Redesigning a Nanobody Against the DUF1905 Protein of Archaeoglobus fulgidus

The target is the DUF1905 domain-containing protein from Archaeoglobus fulgidus, and the binder is a nanobody. Both are numbered straight along the chain.

Target: MKIVKPGRIWYKRTKKGELIPEKLLVDLPRTLSGKYSSVHAEIVYHGGSLLREGTVWNEKTAEVYIPVSIAKEMPGDEVEAEIQANGGELKVRFVVR
Starting nanobody: QVQLQESGGGLVQAGGSLRLSCTVSGRTSSTDFIGWFRQAAGKGREFVAAMSLNGGETYHTDSVKGRFTISKDSAKNTMYLQMNSLKPEDTAVYYCAHIKNEVTGGIEYYTINWGQGTQVTVSS

Predicted complex (target, then binder):
Amino acid sequence: MKIVKPGRIWYKRTKKGELIPEKLLVDLPRTLSGKYSSVHAEIVYHGGSLLREGTVWNEKTAEVYIPVSIAKEMPGDEVEAEIQANGGELKVRFVVR
Amino acid sequence: QVQLQESGGGLVQAGGSLRLSCTVSGRTSSTDFIGWFRQAAGKGREFVAAMSLNGGETYHTDSVKGRFTISKDSAKNTMYLQMNSLKPEDTAVYYCAHIKNEVTGGIEYYTINWGQGTQVTVSS
């Protein structure tokens, strides 16, 4: 069963002081906290979609790095995260609008 | 949460000028930035310029350096983007942005609260 939650974008500041998208994140529901160390992520945006492996940090936040090649294509307005877990595998589909 | 109100967009001929305004209300931190991003049709939202709320240092992306200037009027809680020597490639929706500084585990990162956007169209 899918669990849908708001995700978010974290930005980094470059050496020249510019802000670029770096990561997509979602806090996992309590029922999944502490059960996973990695995540199979999909990033969906205006320009298409791609699959990437991510991590779960602090036992509760799933994250995936945004490839540099698509970072400037991120619309940046809203992030929706669709979370699916099947015991051994955590998947998150990040829809960026 | 911060509220952002943009104004000043419009249609302008190439070589012309516009000044965008962003009135900022709500709680900010001295480690934050207020700035501008832009989004051309079918493209992502790209950084344009920002001002640090600690000391007022400014940053501009290379393509606008020397043409765009970010400034503030602290008495009115208003940030401005003065846009000179406009080119057709500057056509976009311009978003005021509250760039919130976050630190986790000694690592600095940012999240952004967006304004509603204002259209700037530069014709030849």

Every structure and every outcome in this talk is a model's prediction; nothing here was measured.

1. The first mutant was F33Y/L53W/T104Y. In the baseline, here the starting design, binder F33 in CDR1 packed on target R13, L53 in CDR2 had no steady contact, and T104 in CDR3 packed on target W10 and W57. If F33Y/L53W/T104Y was engineered into this binder, the model expected the target to find it a tighter partner, so it became the new baseline. Y33 added a hydrogen bond to R13, Y104 kept both tryptophans, and W53 still touched nothing steadily. A side chain greasier than threonine probably suited the tryptophans, though the three swaps weren't separated.

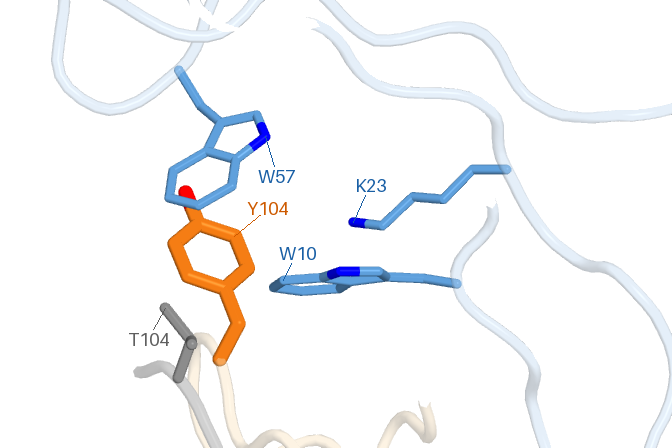
Close-up of T104Y near target W10, K23 and W57, with the old side chain in gray, the new one in orange and the target's residues in blue. Dashes in these pictures mark polar contacts in a single prediction; the text follows the consensus of the predictions, so the two can differ.

2. Next came Y104W/Y109Q/Y110I, all in CDR3. Binder Y104 packed on target W10 and W57, and Y109 on W10, E22 and K23. Y110 packed on Y11, R13 and L19, and its backbone hydrogen-bonded to Y11's backbone. Here's my read on Y104W/Y109Q/Y110I: probably a large loss in affinity, so the baseline stayed put. W104 lost its steady contacts, Q109 kept only W10, and I110 kept the backbone bond but let go of R13. Glutamine has no ring to lay against W10, which may be part of the cost.

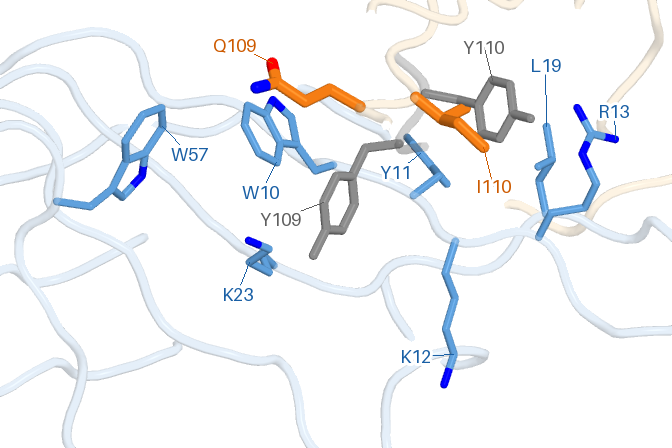
Close-up of Y110I and Y109Q near target W10, Y11, R13, L19 and K23.

3. The third mutant was I99E/E102L/T111Q, again in CDR3. Binder I99 packed on target L19, while E102 and T111 both packed on W10. Under I99E/E102L/T111Q, the predicted affinity of this binder moved upward, and the mutant became the baseline. E99 formed a salt bridge with R13 and kept L19, L102 stayed on W10, and Q111 reached R8 and hydrogen-bonded to W10. Elsewhere, binder T61 lost its hydrogen bond to target E18. My inference is that an acid facing R13 helped, since the charges are opposite.

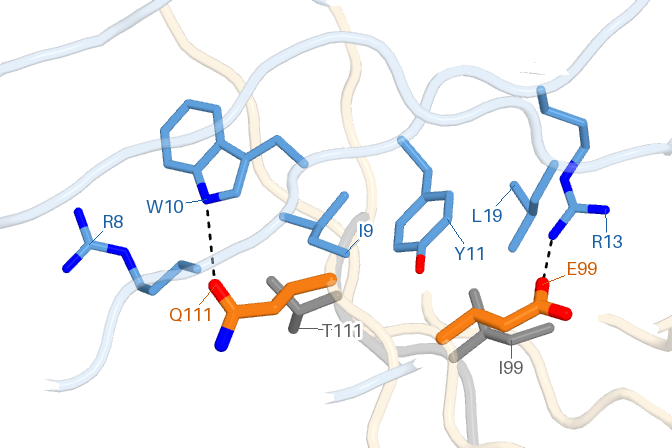
Close-up of T111Q and I99E near target R8, W10, R13 and L19.

4. Then Y33F/A50G/Y59F. Binder Y33 packed on target R13, A50 in CDR2 only grazed R13, and Y59, also in CDR2, packed on R13, K16 and G17. If Y33F/A50G/Y59F was engineered into this binder, the target was predicted to find it a much looser partner, and the baseline held. F33 still packed on R13, G50 touched nothing steadily, and F59 kept K16 and G17 but lost R13. Those are small changes for so large a predicted drop, and the contacts don't fully explain it.

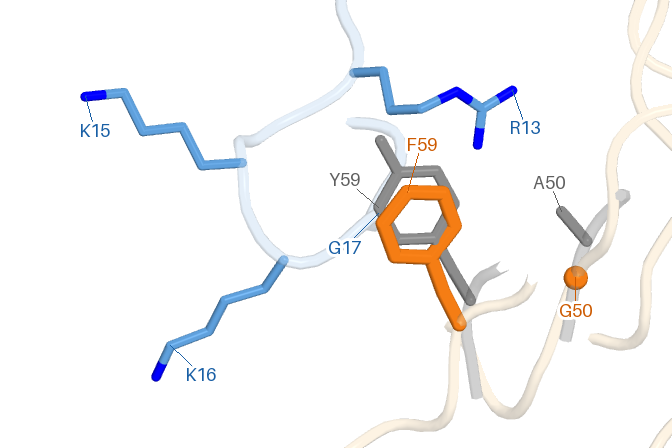
Close-up of Y59F and A50G near target R13, K15, K16 and G17.

5. The next mutant was Y104P/G105D/I112P, in CDR3. Binder Y104 packed on target W10 and W57, G105 had no steady contact, and I112 packed on Y11 and L19. Here's my read on Y104P/G105D/I112P: probably no real difference, so the baseline was kept. P104 held W10 but not W57, D105 just brushed W57, and P112 held Y11 but not L19. The lost packing was perhaps not worth much, or the three swaps offset one another.

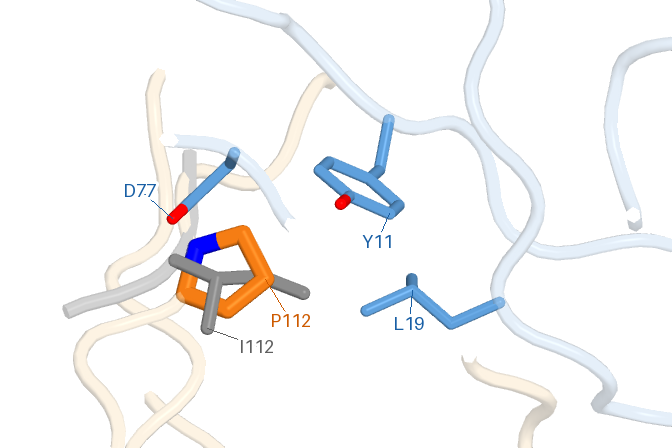
Close-up of I112P near target Y11, L19 and D77.

6. E99Q/Y109R/Y110F followed. Binder E99 held target R13 in a salt bridge and packed on L19. Y109 packed on W10, K12, E22 and K23, and Y110 packed on R13 and L19 with its backbone bonded to Y11. Under E99Q/Y109R/Y110F, the predicted affinity of this binder moved sharply downward, and the baseline stayed. The whole pose shifted. Q99 kept only a hydrogen bond to R13, R109 gained a salt bridge with E22 but lost both lysines, and F110 kept its contacts. Arginine's positive charge was probably unwelcome beside K12 and K23.

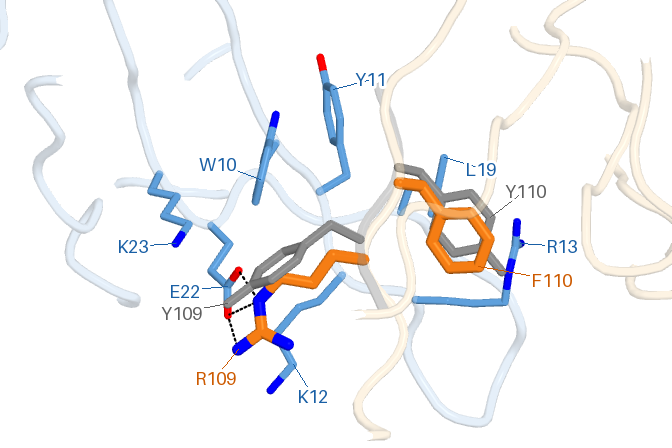
Close-up of Y109R and Y110F near target W10, Y11, K12, E22 and K23.

7. Next, Y109D/Q111P. Binder Y109 packed on target W10, K12, E22 and K23, while Q111 packed on R8 and W10 and hydrogen-bonded to W10. If Y109D/Q111P was engineered into this binder, the model expected the target to find it a far looser partner, and the baseline was unchanged. The model couldn't place this mutant reliably, so there are no new contacts to read. A small, charged aspartate likely made a poor stand-in for a ring against W10.

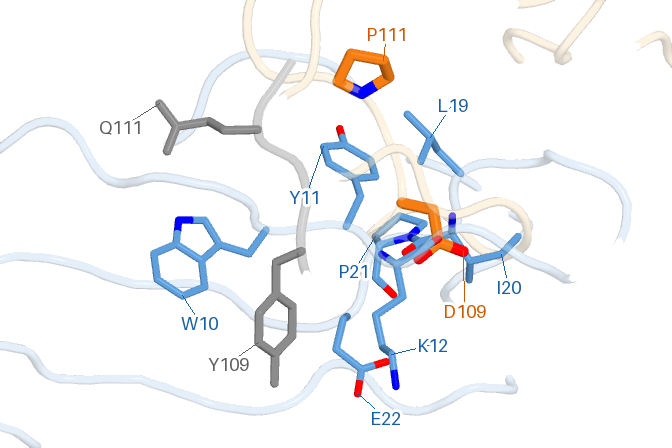
Close-up of Y109D and Q111P, laid onto the earlier design's pose, near target W10, Y11, K12 and E22.

8. E99D/Y109N/Q111Y changed the same stretch of CDR3. Binder E99 bridged to target R13 and packed on L19, Y109 covered W10, K12, E22 and K23, and Q111 held R8 and W10. Here's my read on E99D/Y109N/Q111Y: probably a large loss in affinity, with the baseline retained. Again the predicted placement was too uncertain to give contacts. Asparagine is short and has no ring, which may have hurt at W10, but three swaps moved together.

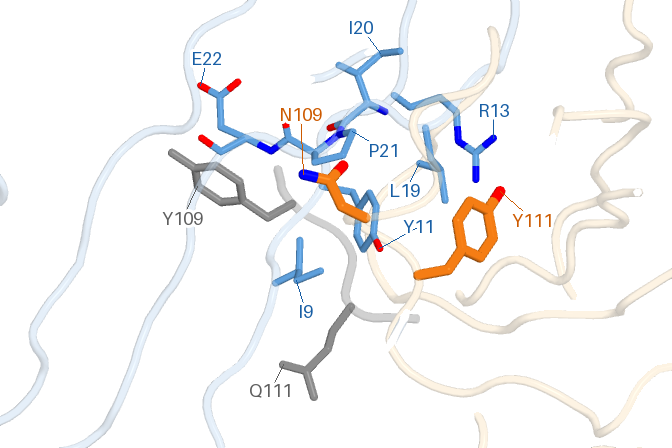
Close-up of Y109N and Q111Y, laid onto the earlier design's pose, near target I9, Y11, R13, L19 and E22.

9. Then a pair, Y104F/Y109Q. Binder Y104 packed on target W10 and W57, and Y109 on W10, K12, E22 and K23. Under Y104F/Y109Q, the predicted affinity of this binder moved well downward, so the baseline stayed. F104 kept W10 but lost W57. Q109 kept W10 and hydrogen-bonded to E22, but gave up the lysines, and binder Q111 lost its hydrogen bond to W10. One new polar bond probably didn't repay the lost ring at 109.

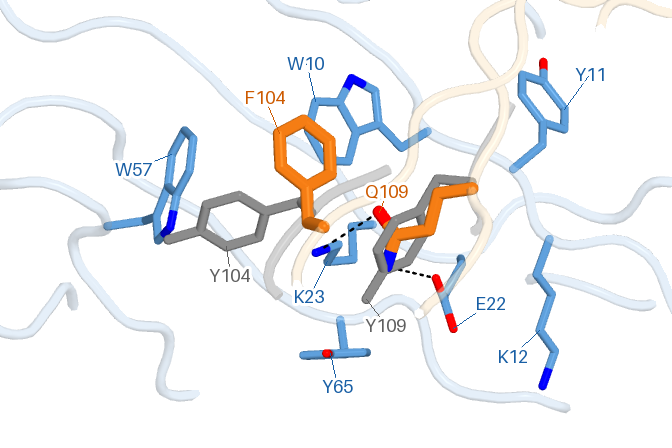
Close-up of Y109Q and Y104F near target W10, K12, E22, K23 and W57.

10. L102I/Y104V was another CDR3 pair. Binder L102 packed on target W10, and Y104 on W10 and W57. If L102I/Y104V was engineered into this binder, the target was predicted to find it a tighter partner, and this mutant became the baseline. I102 and V104 both packed on W10, and the W57 contact was gone. Both new side chains are hydrophobic, which fits W10, but the contacts alone don't explain a gain.

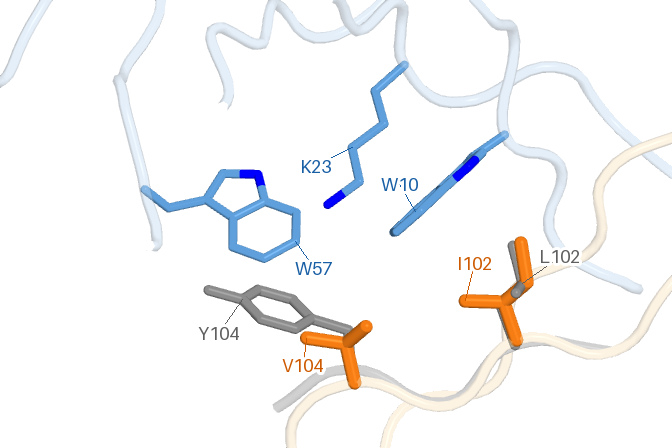
Close-up of Y104V and L102I near target W10, K23 and W57.

11. Next up was Y33F/Y59G/Y110F. Binder Y33 packed on target R13, Y59 on R13, K16 and G17, and Y110 on R13 and L19, with its backbone bonded to Y11. Here's my read on Y33F/Y59G/Y110F: probably no real difference, so the baseline was kept. F33 still packed on R13, G59 only skimmed K16 and G17, and F110 kept L19 and the backbone bond but lost R13. The tyrosine hydroxyls at 33 and 110 were apparently not essential.

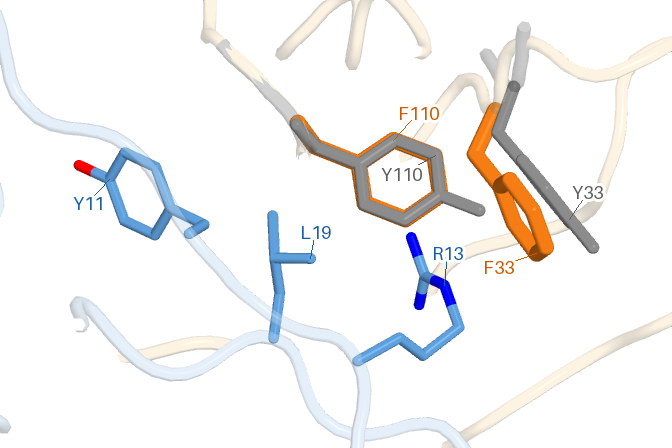
Close-up of Y110F and Y33F near target Y11, R13 and L19.

12. Y109L/I112F came next. In the current baseline, binder Y109 packed on target W10, K12 and K23 and hydrogen-bonded to K23, and I112 packed on Y11 and L19. Under Y109L/I112F, the predicted affinity of this binder moved steeply downward, and the baseline held. No dependable pose emerged, so the new contacts are unknown. Leucine is greasy enough for W10 but can't offer K23 a hydrogen bond, which may matter.

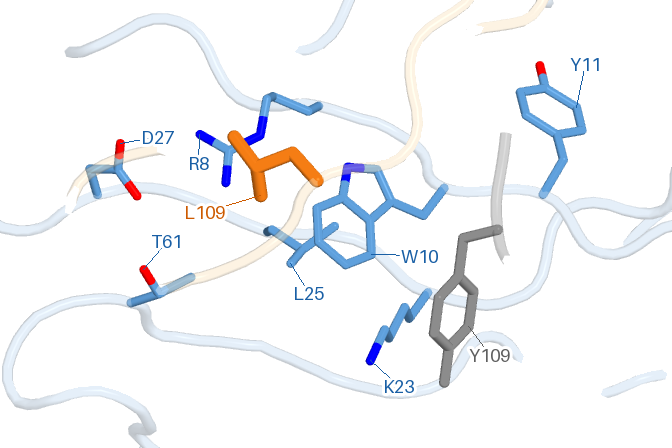
Close-up of Y109L, laid onto the earlier design's pose, near target R8, W10, Y11 and K23.

13. The next mutant was Y33D/Y59D/V104Y. Binder Y33 packed on target R13, Y59 on R13, K16 and G17, and V104 on W10. If Y33D/Y59D/V104Y was engineered into this binder, the model expected the target to find it a much looser partner, and the baseline remained. The model had no trusted placement to show. Acids near R13 and K16 sound attractive on charge alone, so the reason for the loss isn't clear.

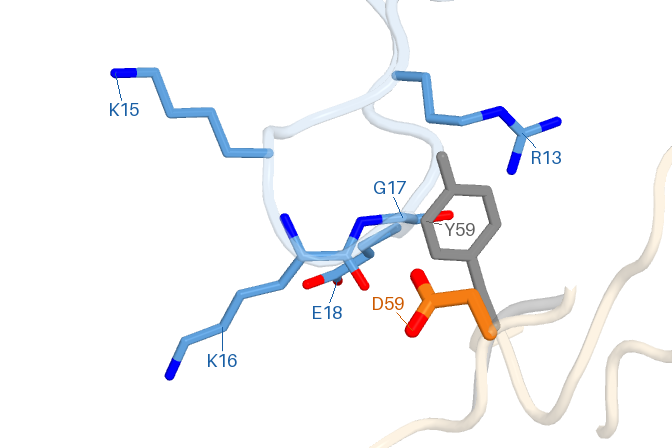
Close-up of Y59D, laid onto the earlier design's pose, near target R13, K15, K16, G17 and E18.

14. Y33S/Y59M/Y109E mixed three regions' worth of contacts. Binder Y33 packed on target R13, Y59 on R13, K16 and G17, and Y109 on W10, K12 and K23, with a hydrogen bond to K23. Here's my read on Y33S/Y59M/Y109E: probably a large loss in affinity, so the baseline stood. The mutant's position on the target was left unresolved. Glutamate could attract the lysines but brings no ring to W10, a plausible part of the trouble.

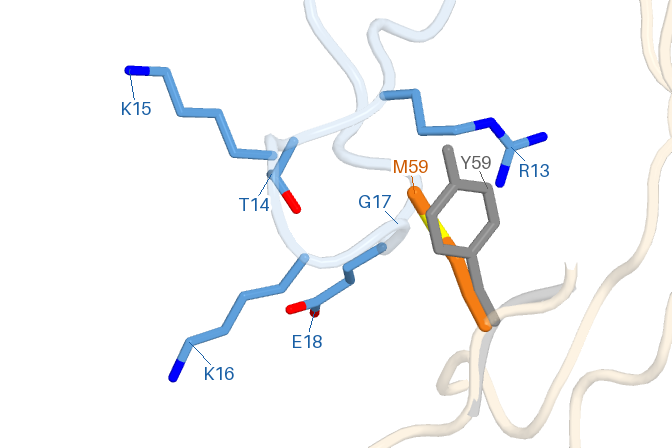
Close-up of Y59M, laid onto the earlier design's pose, near target R13, K15, K16, G17 and E18.

15. Then Y59T/Y109F/Y110M. Binder Y59 packed on target R13, K16 and G17. Y109 packed on W10, K12 and K23 and hydrogen-bonded to K23, and Y110 packed on R13 and L19 with its backbone bonded to Y11. Under Y59T/Y109F/Y110M, the predicted affinity of this binder moved far downward, and the baseline was kept. Its contacts couldn't be read with confidence. Phenylalanine keeps the ring at 109 but loses the hydroxyl, perhaps costing the bond to K23.

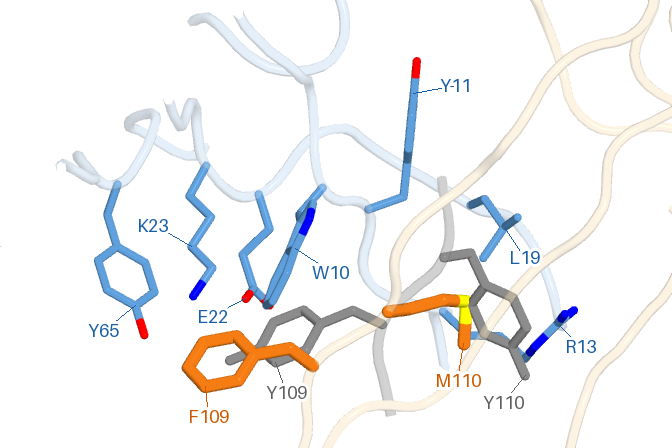
Close-up of Y109F and Y110M near target W10, Y11, R13, L19 and K23.

16. E99D/I112L was a conservative pair. Binder E99 bridged to target R13 and packed on L19, and I112 packed on Y11 and L19. If E99D/I112L was engineered into this binder, the target was predicted to find it a looser partner, so the baseline stayed. D99 and L112 kept every one of those contacts, so the contacts don't explain the loss.

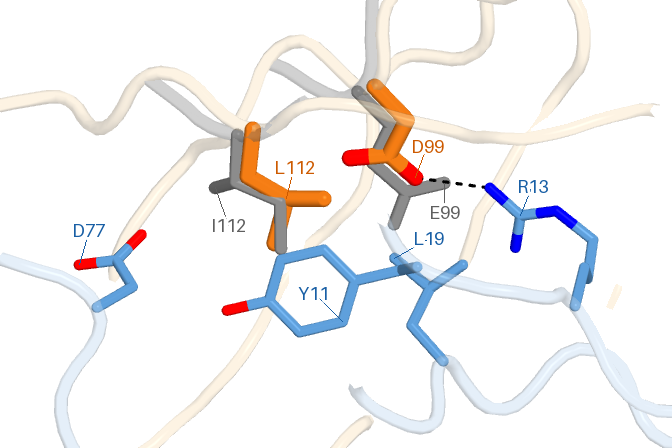
Close-up of I112L and E99D near target Y11, R13, L19 and D77.

17. Next, E99T/I107L. Binder E99 made its salt bridge with target R13 and packed on L19, while I107, also in CDR3, just grazed K12. Here's my read on E99T/I107L: probably a large loss in affinity, with no change of baseline. T99 kept L19 but lost R13, L107 had no steady contact, and binder Q111 let go of R8. Uncharged threonine can't pair with R13, the likeliest reason.

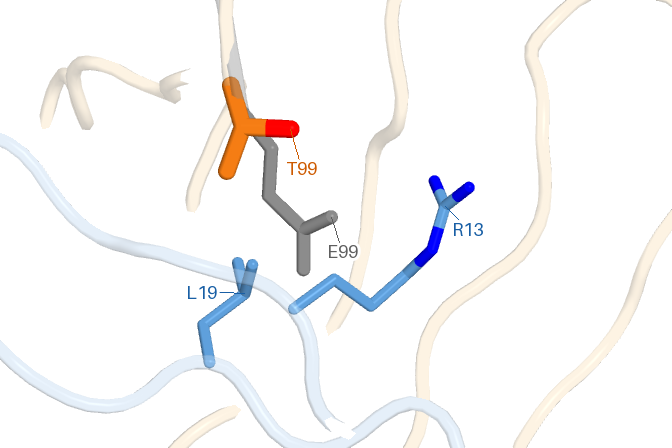
Close-up of E99T near target R13 and L19.

18. E108G/Y109E changed neighbors in CDR3. Binder E108 lightly brushed target Y11 and K12, while Y109 packed on W10, K12 and K23 and hydrogen-bonded to K23. Under E108G/Y109E, the predicted affinity of this binder moved strongly downward, and the baseline held. The binding position was too doubtful to interpret. Replacing the ring at W10 with a charged chain probably hurt, though E108G may have contributed.

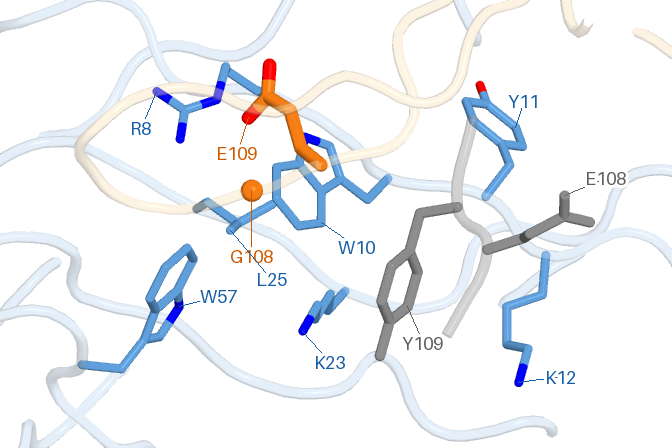
Close-up of Y109E and E108G, laid onto the earlier design's pose, near target W10, Y11, K12, K23 and W57.

19. Then came Y59L/Q111S/I112M. Binder Y59 packed on target R13, K16 and G17, Q111 packed on R8 and W10 and hydrogen-bonded to W10, and I112 packed on Y11 and L19. If Y59L/Q111S/I112M was engineered into this binder, the model expected the target to find it a looser partner, so the baseline was kept. L59 held only R13, S111 barely met I9 and W10, and M112 kept both contacts. Binder D62 also lost its salt bridge with target K16. Serine is shorter than glutamine, which probably cost contact at W10.

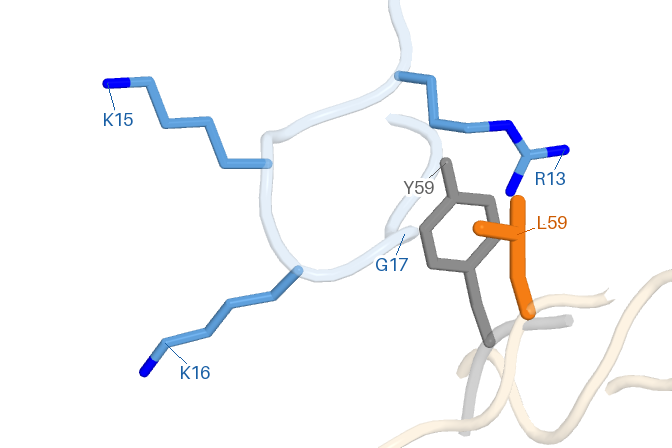
Close-up of Y59L near target R13, K15, K16 and G17.

The overall best was the L102I/Y104V mutant, predicted to be far better than the start. It carried F33Y, L53W, I99E, E102I, T104V and T111Q.

Best design: QVQLQESGGGLVQAGGSLRLSCTVSGRTSSTDYIGWFRQAAGKGREFVAAMSWNGGETYHTDSVKGRFTISKDSAKNTMYLQMNSLKPEDTAVYYCAHEKNIVVGGIEYYQINWGQGTQVTVSS

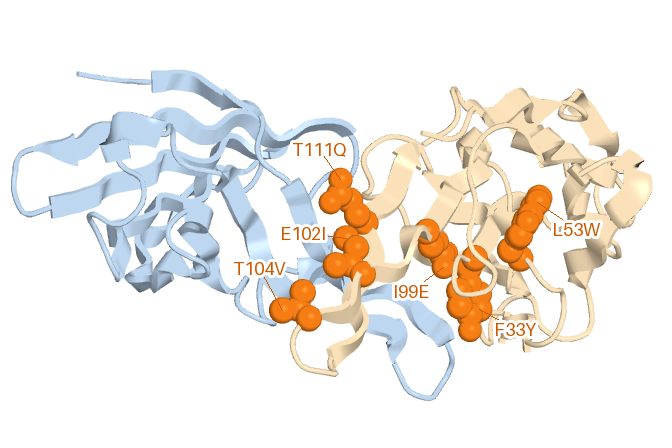
The whole final complex, with the target in pale blue, the binder in pale orange and the side chains that differ from the start as orange spheres.

So what does this target want from a binder? The predictions favor a CDR3 built around target W10, R13 and the lysines K12 and K23. Binder position 109 looks the most demanding: tyrosine packs on W10 and bonds to K23, and every mutant that replaced it fell far behind, though always with other swaps alongside. At 99, glutamate is favored for its charge against R13. Glutamine and threonine sat in much weaker mutants, and even aspartate, which kept the salt bridge once, never came out ahead.

Around W10, the predictions favor isoleucine at 102, valine at 104 and glutamine at 111. Position 104 tolerated several side chains, but proline, tyrosine and serine at 111 all came in losing groups. At 112, isoleucine against Y11 and L19 is the safe choice. Proline passed once in an earlier baseline, while leucine, methionine and phenylalanine appeared only in losing mutants.

Tyrosine or phenylalanine both seem workable at 33 and 110, next to R13. Position 59 is harder to read, since glycine was tolerated in one mutant while other replacements sat in losing ones. What the predictions advise against most clearly is giving up the tyrosine at 109 or the acid at 99.